Fitting an antibody to Cphy_2398

How does a protein grip a surface that is both charged and greasy? This site on the UPF0102 protein Cphy_2398, from Lachnoclostridium phytofermentans, mixes arginines and lysines with leucines and tyrosines. Charged groups give up water reluctantly, while hydrocarbon is readily buried, and a binder has to deal with both side by side.

The target sequence is: MNKKVEGLTKETEAANYLSEQGYQILARNYRCRLGEIDIVARENGYLVFVEVKYRTNVEKGFPEEAITIQKQRRITNTAKYYLLVNRLPESTPCRFDVVVMLKEEIRLIKNAFDAYGS

The starting antibody Fv is: VH: EVQLVQSGAEVKKPGSSVKVSCKASGGSSSNRYISWVRQAPGQGLEWMGGIIPALGIPNYAQKFQGRVTITADESTSTAYMELSSLRSEDTAVYYCARSDVFDADTVIDSWGQGTLVTVSS VL: NFMLTQPHSVSESPGKTVTISCTRSSGLIDDDPVYWYQQRPGSAPTTVIYRNTERPSGVPDRFSGSIDSSSNSASLTISGLKTEDEADYYCQSYDFPIDRDVFGGGTKLTVL

None of these binders has been made or tested, so every structure and binding effect is computed. Binder residues are marked HC or LC for the heavy or light chain, and unmarked residues belong to the target. Numbering runs sequentially along each chain, not by an antibody scheme. Each trial alters the parent sequence, meaning the best design so far.

Trial 1 changes HC Y to E at position 33, HC D to L at position 103 and LC D to L at position 99. The tyrosine rests on R33, HC D103 grazes Y81, and LC D99 grazes R33 and R74. Are these substitutions likely to make the binder stickier?

Prediction: Yes, likely stickier, and all three enter the parent sequence. HC E33 adds a salt bridge to R33, LC L99 settles against L34, G35 and R74, and HC L103 still only brushes Y81. Charge pairing and nonpolar burial may both help, but this trial cannot separate them.

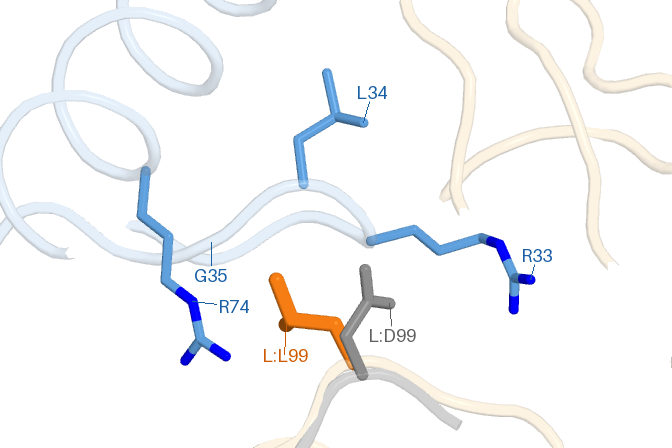
LC D to L at position 99, with the old side chain gray, the new one orange, and target R33, L34, G35 and R74 blue. These views use one predicted model apiece and draw its polar contacts as dashes; only those that persist from model to model count as bonds in the text.

Trial 2 changes HC N to R at position 31, HC A to H at position 104 and LC F to L at position 96. The asparagine touches L84, the alanine has no steady partner, and the phenylalanine covers R31, G35 and E36. Is binding tightened or loosened?

Prediction: Seemingly neither, so the parent sequence stands. HC H104 hydrogen-bonds to Y30 and touches V85, and LC L96 keeps the phenylalanine's partners. HC R31 meets L84 but approaches the similarly charged R87, while LC L99 leaves L34 and G35. Gains and losses may cancel.

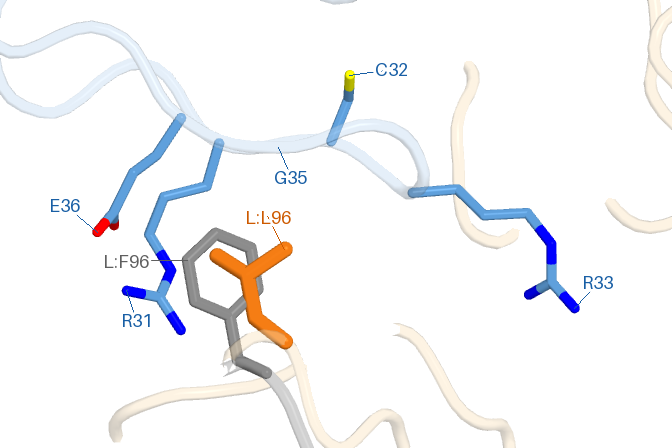
LC F to L at position 96, beside target R31, G35 and E36.

Trial 3 changes LC Y to L at position 94. The tyrosine lies against R33 and hydrogen-bonds to its backbone. If built, would this variant beat the parent sequence?

Prediction: Probably not; it would fall slightly short, and is dropped. Leucine scarcely reaches R33 and has no hydroxyl for the hydrogen bond, apparently a small loss.

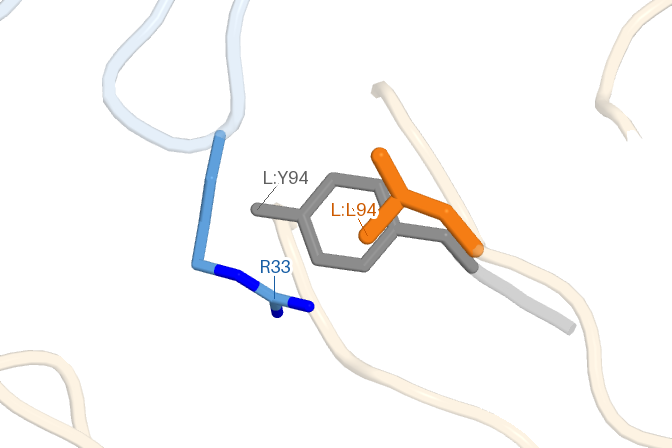
LC Y to L at position 94, beside target R33.

Trial 4 changes HC E to Q at position 33, HC I to W at position 52 and HC I to N at position 57. The glutamate pairs with R33, HC I52 touches L34 and Y81, and HC I57 touches L34 and N77. Should we consider this a downgrade?

Prediction: Yes, a large computed downgrade, and it is discarded. The binder can no longer be placed reliably. Lost charge, extra bulk or new polarity beside L34 could each be responsible.

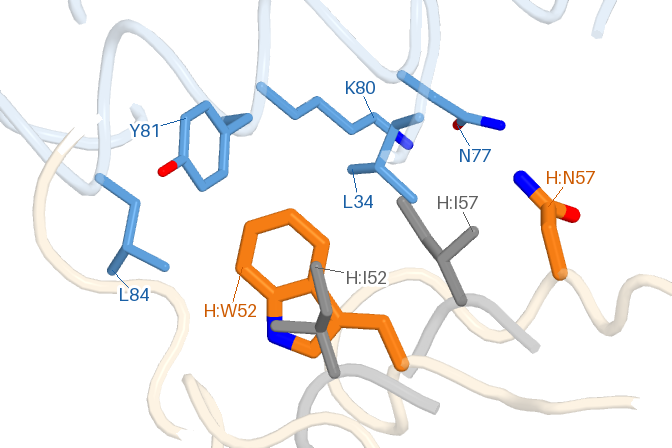
HC I to W at position 52 and I to N at position 57, with target L34, N77 and Y81.

Trial 5 changes HC V to L at position 101, HC A to H at position 104 and LC F to L at position 96. The valine touches Y81, the alanine has no consistent contact, and the phenylalanine covers R31, G35 and E36. Is the binder likely to become stickier?

Prediction: Yes, likely stickier, and all three are carried forward. HC L101 stays on Y81, and LC L96 on R31 and G35. HC H104 lies against Y30 and hydrogen-bonds to the R31 backbone, while its loop gains backbone hydrogen bonds to Y30 and Y81. That loop, CDR-H3, may be better seated, though no single substitution can claim the credit.

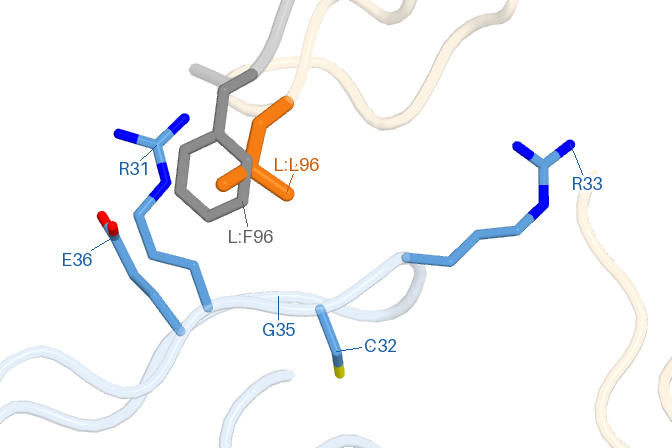
LC F to L at position 96, with target R31, C32, R33, G35 and E36.

Trial 6 changes HC H to M at position 104, replacing the ring that meets Y30 and the R31 backbone. Is binding tightened or loosened?

Prediction: Loosened, by the look of it, so histidine stays. Methionine finds no lasting partner, and neighboring backbone hydrogen bonds to Y30 and Y81 disappear. The histidine's polar ring seems to anchor the loop in a way a flexible, nonpolar chain cannot.

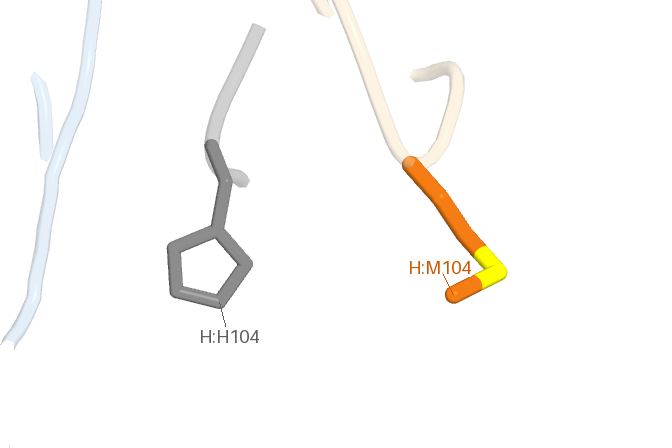
HC H to M at position 104, with the old binder overlaid on the new pose and no target residue near enough to draw.

Trial 7 changes HC N to Q at position 31, HC L to D at position 103 and LC P to D at position 97. The asparagine skims L84, V85 and R87. The leucine touches V85 and makes a backbone hydrogen bond to Y30, and the proline makes one to R74. Would this variant outbind the parent sequence?

Prediction: Probably not; it would fall short, and is set aside. HC Q31 hydrogen-bonds to the L84 backbone and LC D97 keeps the R74 bond, but HC D103 disengages and HC H104 loses Y30 and R31. A charge near nonpolar V85 may unsettle the loop, although the other substitutions could contribute.

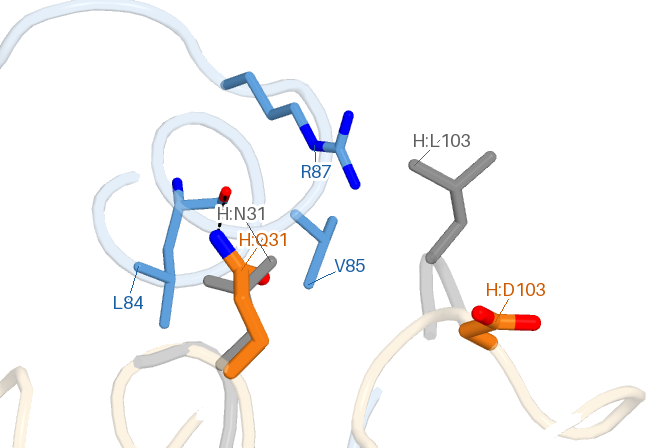
HC L to D at position 103 and N to Q at position 31, with the old binder overlaid on the new pose near target L84, V85 and R87.

Trial 8 changes HC L to Q at position 55. The leucine leans on K80 and L84 of a target helix. Does this count as a downgrade?

Prediction: Yes, a steep downgrade is expected, and leucine stays. No dependable bound arrangement emerges. Presumably a polar amide is a poor match for L84 and the hydrocarbon stem of K80.

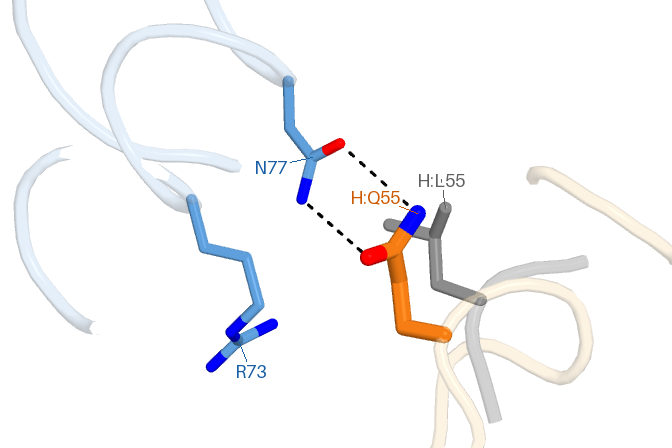
HC L to Q at position 55, with the old binder overlaid on the new pose near target R73 and N77.

Trial 9 changes HC I to V at position 57, LC Y to D at position 94 and LC L to D at position 96. The isoleucine touches L34 and N77, the tyrosine holds R33, and the leucine touches R31 and G35. Is a stickier binder likely?

Prediction: No, likely far less sticky, and the parent sequence stands. HC V57 keeps its partners, and LC D94 and LC D96 form salt bridges with R33 and R31 respectively. Yet the binder shifts, and heavy-chain contacts with R33, L34 and L84 are lost. The new charge pairs apparently cannot repay the disturbed packing.

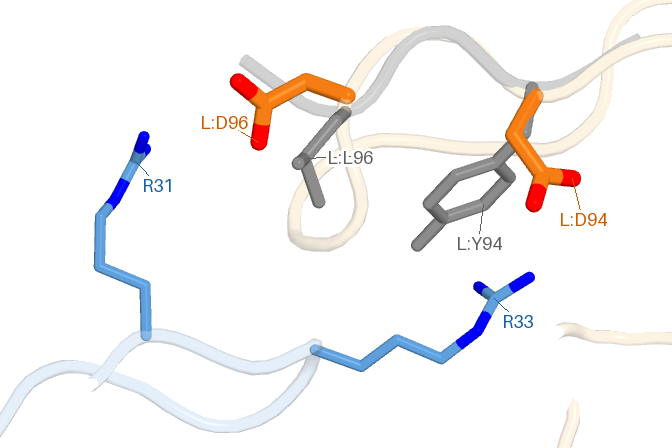
LC L to D at position 96 and Y to D at position 94, with the old binder overlaid on the new pose near target R31 and R33.

Trial 10 changes LC L to T at position 99, where leucine nestles against L34 and R74. Is binding tightened or loosened?

Prediction: Greatly loosened, by the look of it, so leucine remains. Threonine still touches L34 and hydrogen-bonds to R74, but CDR-H3 loses contacts with Y30 and Y81. Leucine's larger nonpolar surface may help position the whole binder.

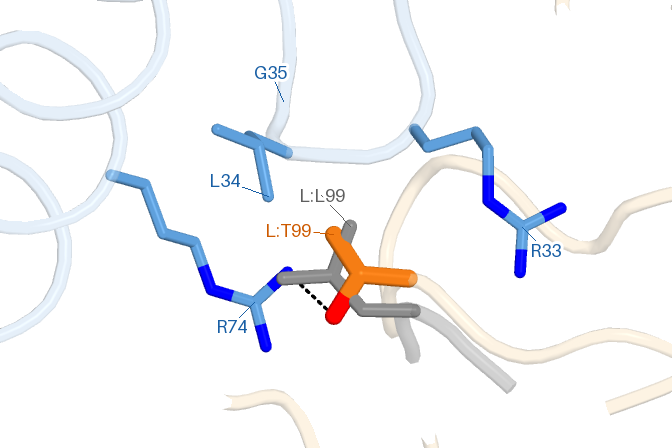
LC L to T at position 99, beside target L34 and R74.

Trial 11 changes LC D to E at position 32, LC L to F at position 96 and LC L to S at position 99. The aspartate pairs with R31, LC L96 touches R31 and G35, and LC L99 touches L34 and R74. If made, would this variant beat the parent sequence?

Prediction: Probably not; it would fall far short, and is dropped. LC E32 keeps the salt bridge, LC F96 adds contacts with E36 and R74, and LC S99 hydrogen-bonds to R74 and the R33 backbone. CDR-H3, however, loses hydrogen bonds to Y30 and R31. Given trial 10, removing LC L99 is a plausible cause, though it is not isolated here.

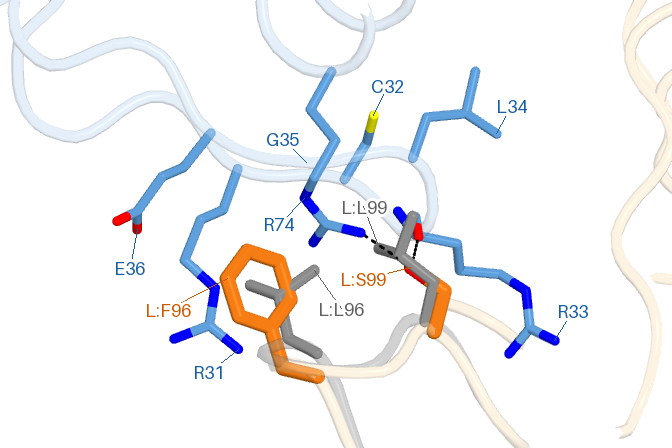
LC L to F at position 96 and L to S at position 99, with target R31, R33, L34 and R74.

Trial 12 changes HC E to Q at position 33, LC D to Q at position 32 and LC D to L at position 101. LC D32 forms a salt bridge with R31, and the other acids pair with R33. Should we call this a downgrade?

Prediction: Yes, a severe modelled downgrade, and the acids stay. The variant has no trustworthy placement on the target, probably because the arginines lose their countercharges.

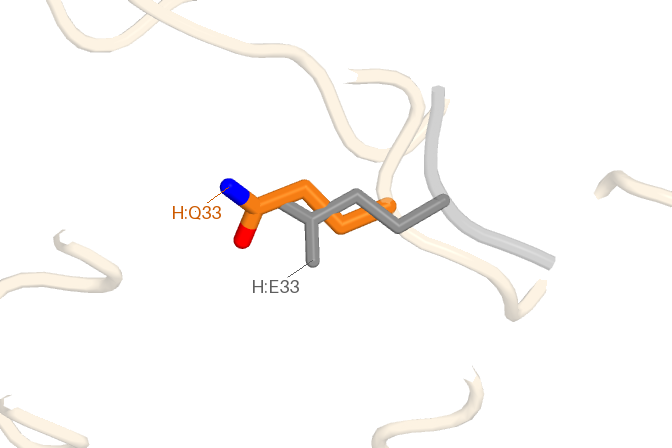
HC E to Q at position 33, with the old binder overlaid on the new pose and no target residue near enough to draw.

Trial 13 changes only LC D to Y at position 32, the aspartate paired with R31. Is tyrosine likely to make the binder stickier?

Prediction: No, likely much less sticky, so aspartate is retained. Where the binder sits becomes uncertain. A ring can stack on arginine, but this spot seems to need the negative charge, or to lack room for a ring.

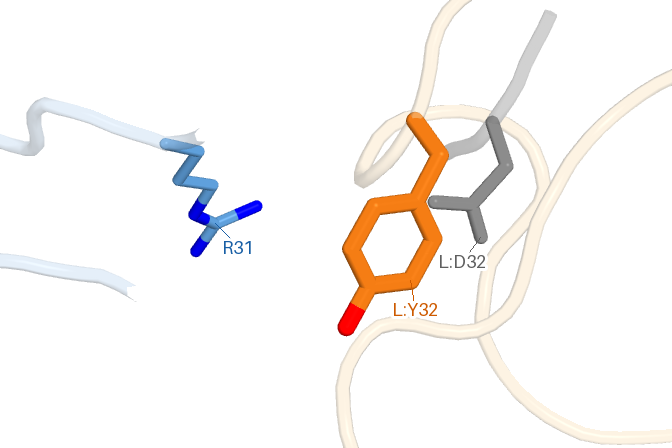
LC D to Y at position 32, with target R31.

Trial 14 changes HC N to R at position 31, where asparagine only skims L84, V85 and R87. Is binding tightened or loosened?

Prediction: Tightened, by the look of it, and arginine joins the parent sequence. It lies along L84 and R87, and that packing may outweigh the repulsion from R87. The same substitution was part of the even result in trial 2, so its benefit may depend on the surrounding sequence or have been masked there.

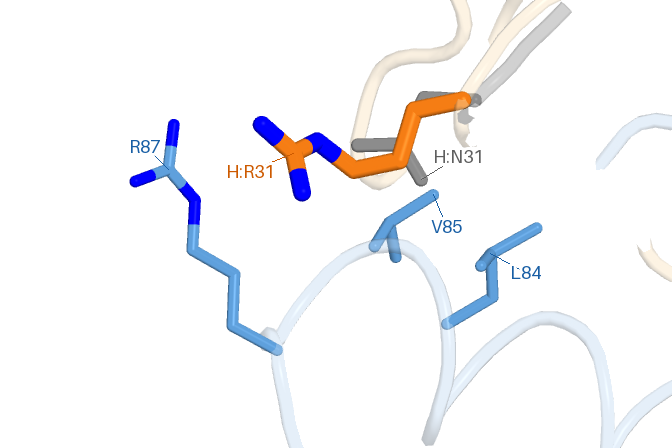
HC N to R at position 31, beside target L84, V85 and R87.

Trial 15 changes LC Y to L at position 94 in this newer parent sequence. The tyrosine still lies on R33 and bonds to its backbone. Would the variant bind better?

Prediction: Probably not; they would be about even, and tyrosine is kept. Leucine lacks the hydrogen bond but now rests against R33, and the heavy chain gains contacts with L84 and Y81. Together with trial 3, this suggests the hydroxyl contributes little.

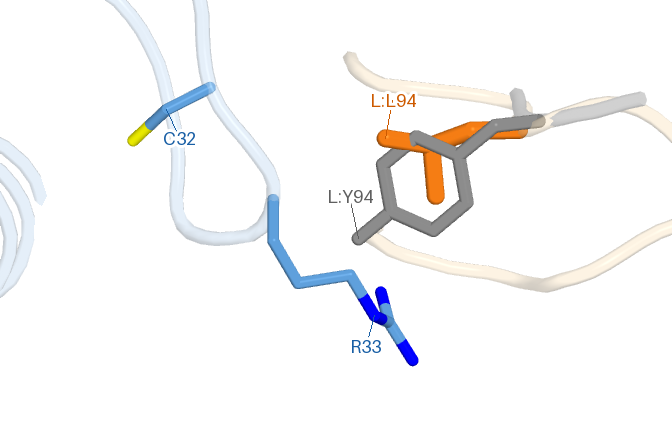
LC Y to L at position 94, next to target R33.

Trial 16 changes LC L to D at position 99, replacing the side chain that sits against L34 and R74. Is this to be considered a downgrade?

Prediction: Yes, a large predicted downgrade, and leucine is kept. Aspartate forms a salt bridge with R74 but gives up L34, and CDR-H3 loses backbone bonds to Y30 and Y81. As with threonine and serine, a polar link to R74 seems a poor exchange for nonpolar bulk.

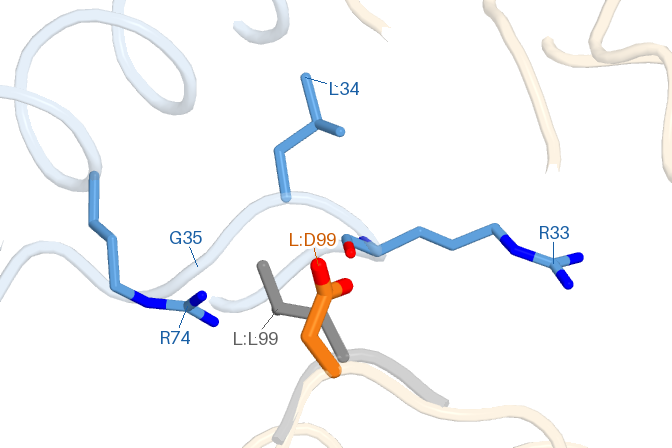
LC L to D at position 99, with target R33, L34, G35 and R74.

The best design overall comes from trial 14 and also carries the substitutions of trials 1 and 5. It is predicted to bind far better than the start, with a confidently modelled interface.

Its sequence is: VH: EVQLVQSGAEVKKPGSSVKVSCKASGGSSSRREISWVRQAPGQGLEWMGGIIPALGIPNYAQKFQGRVTITADESTSTAYMELSSLRSEDTAVYYCARSDLFLHDTVIDSWGQGTLVTVSS VL: NFMLTQPHSVSESPGKTVTISCTRSSGLIDDDPVYWYQQRPGSAPTTVIYRNTERPSGVPDRFSGSIDSSSNSASLTISGLKTEDEADYYCQSYDLPILRDVFGGGTKLTVL

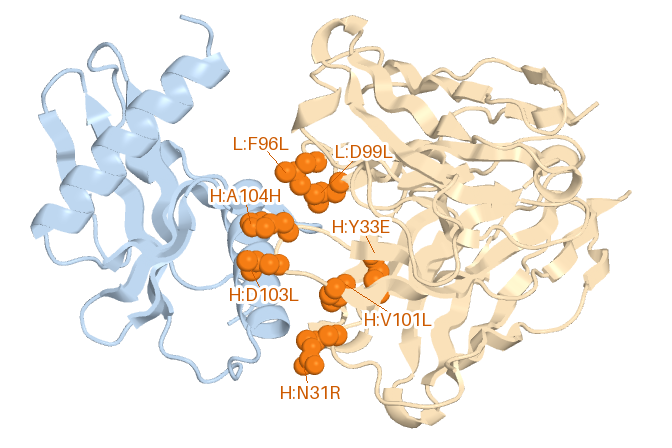
The whole final complex, with the target pale blue, the binder pale orange and side chains that differ from the start as orange spheres.

So what does this target want from a binder? The predictions favor acids at particular places: LC D32 facing R31, and HC E33 and LC D101 facing R33, though those two are only ever altered alongside other positions. Beside the acids they favor nonpolar side chains, most clearly LC L99 against L34 and R74 and HC L55 against K80 and L84. HC I52 and HC I57 extend that surface over L34.

They also favor a hydrogen-bonding ring at HC position 104, in a loop whose leucines at HC positions 101 and 103 lie on Y81 and Y30, and a long arginine at HC position 31 that reaches L84 and R87. LC position 94 accepts leucine at little or no predicted cost. The predictions argue against neutralizing the paired acids, making the packing leucines polar, or offering every arginine another acid at the expense of an existing nonpolar fit.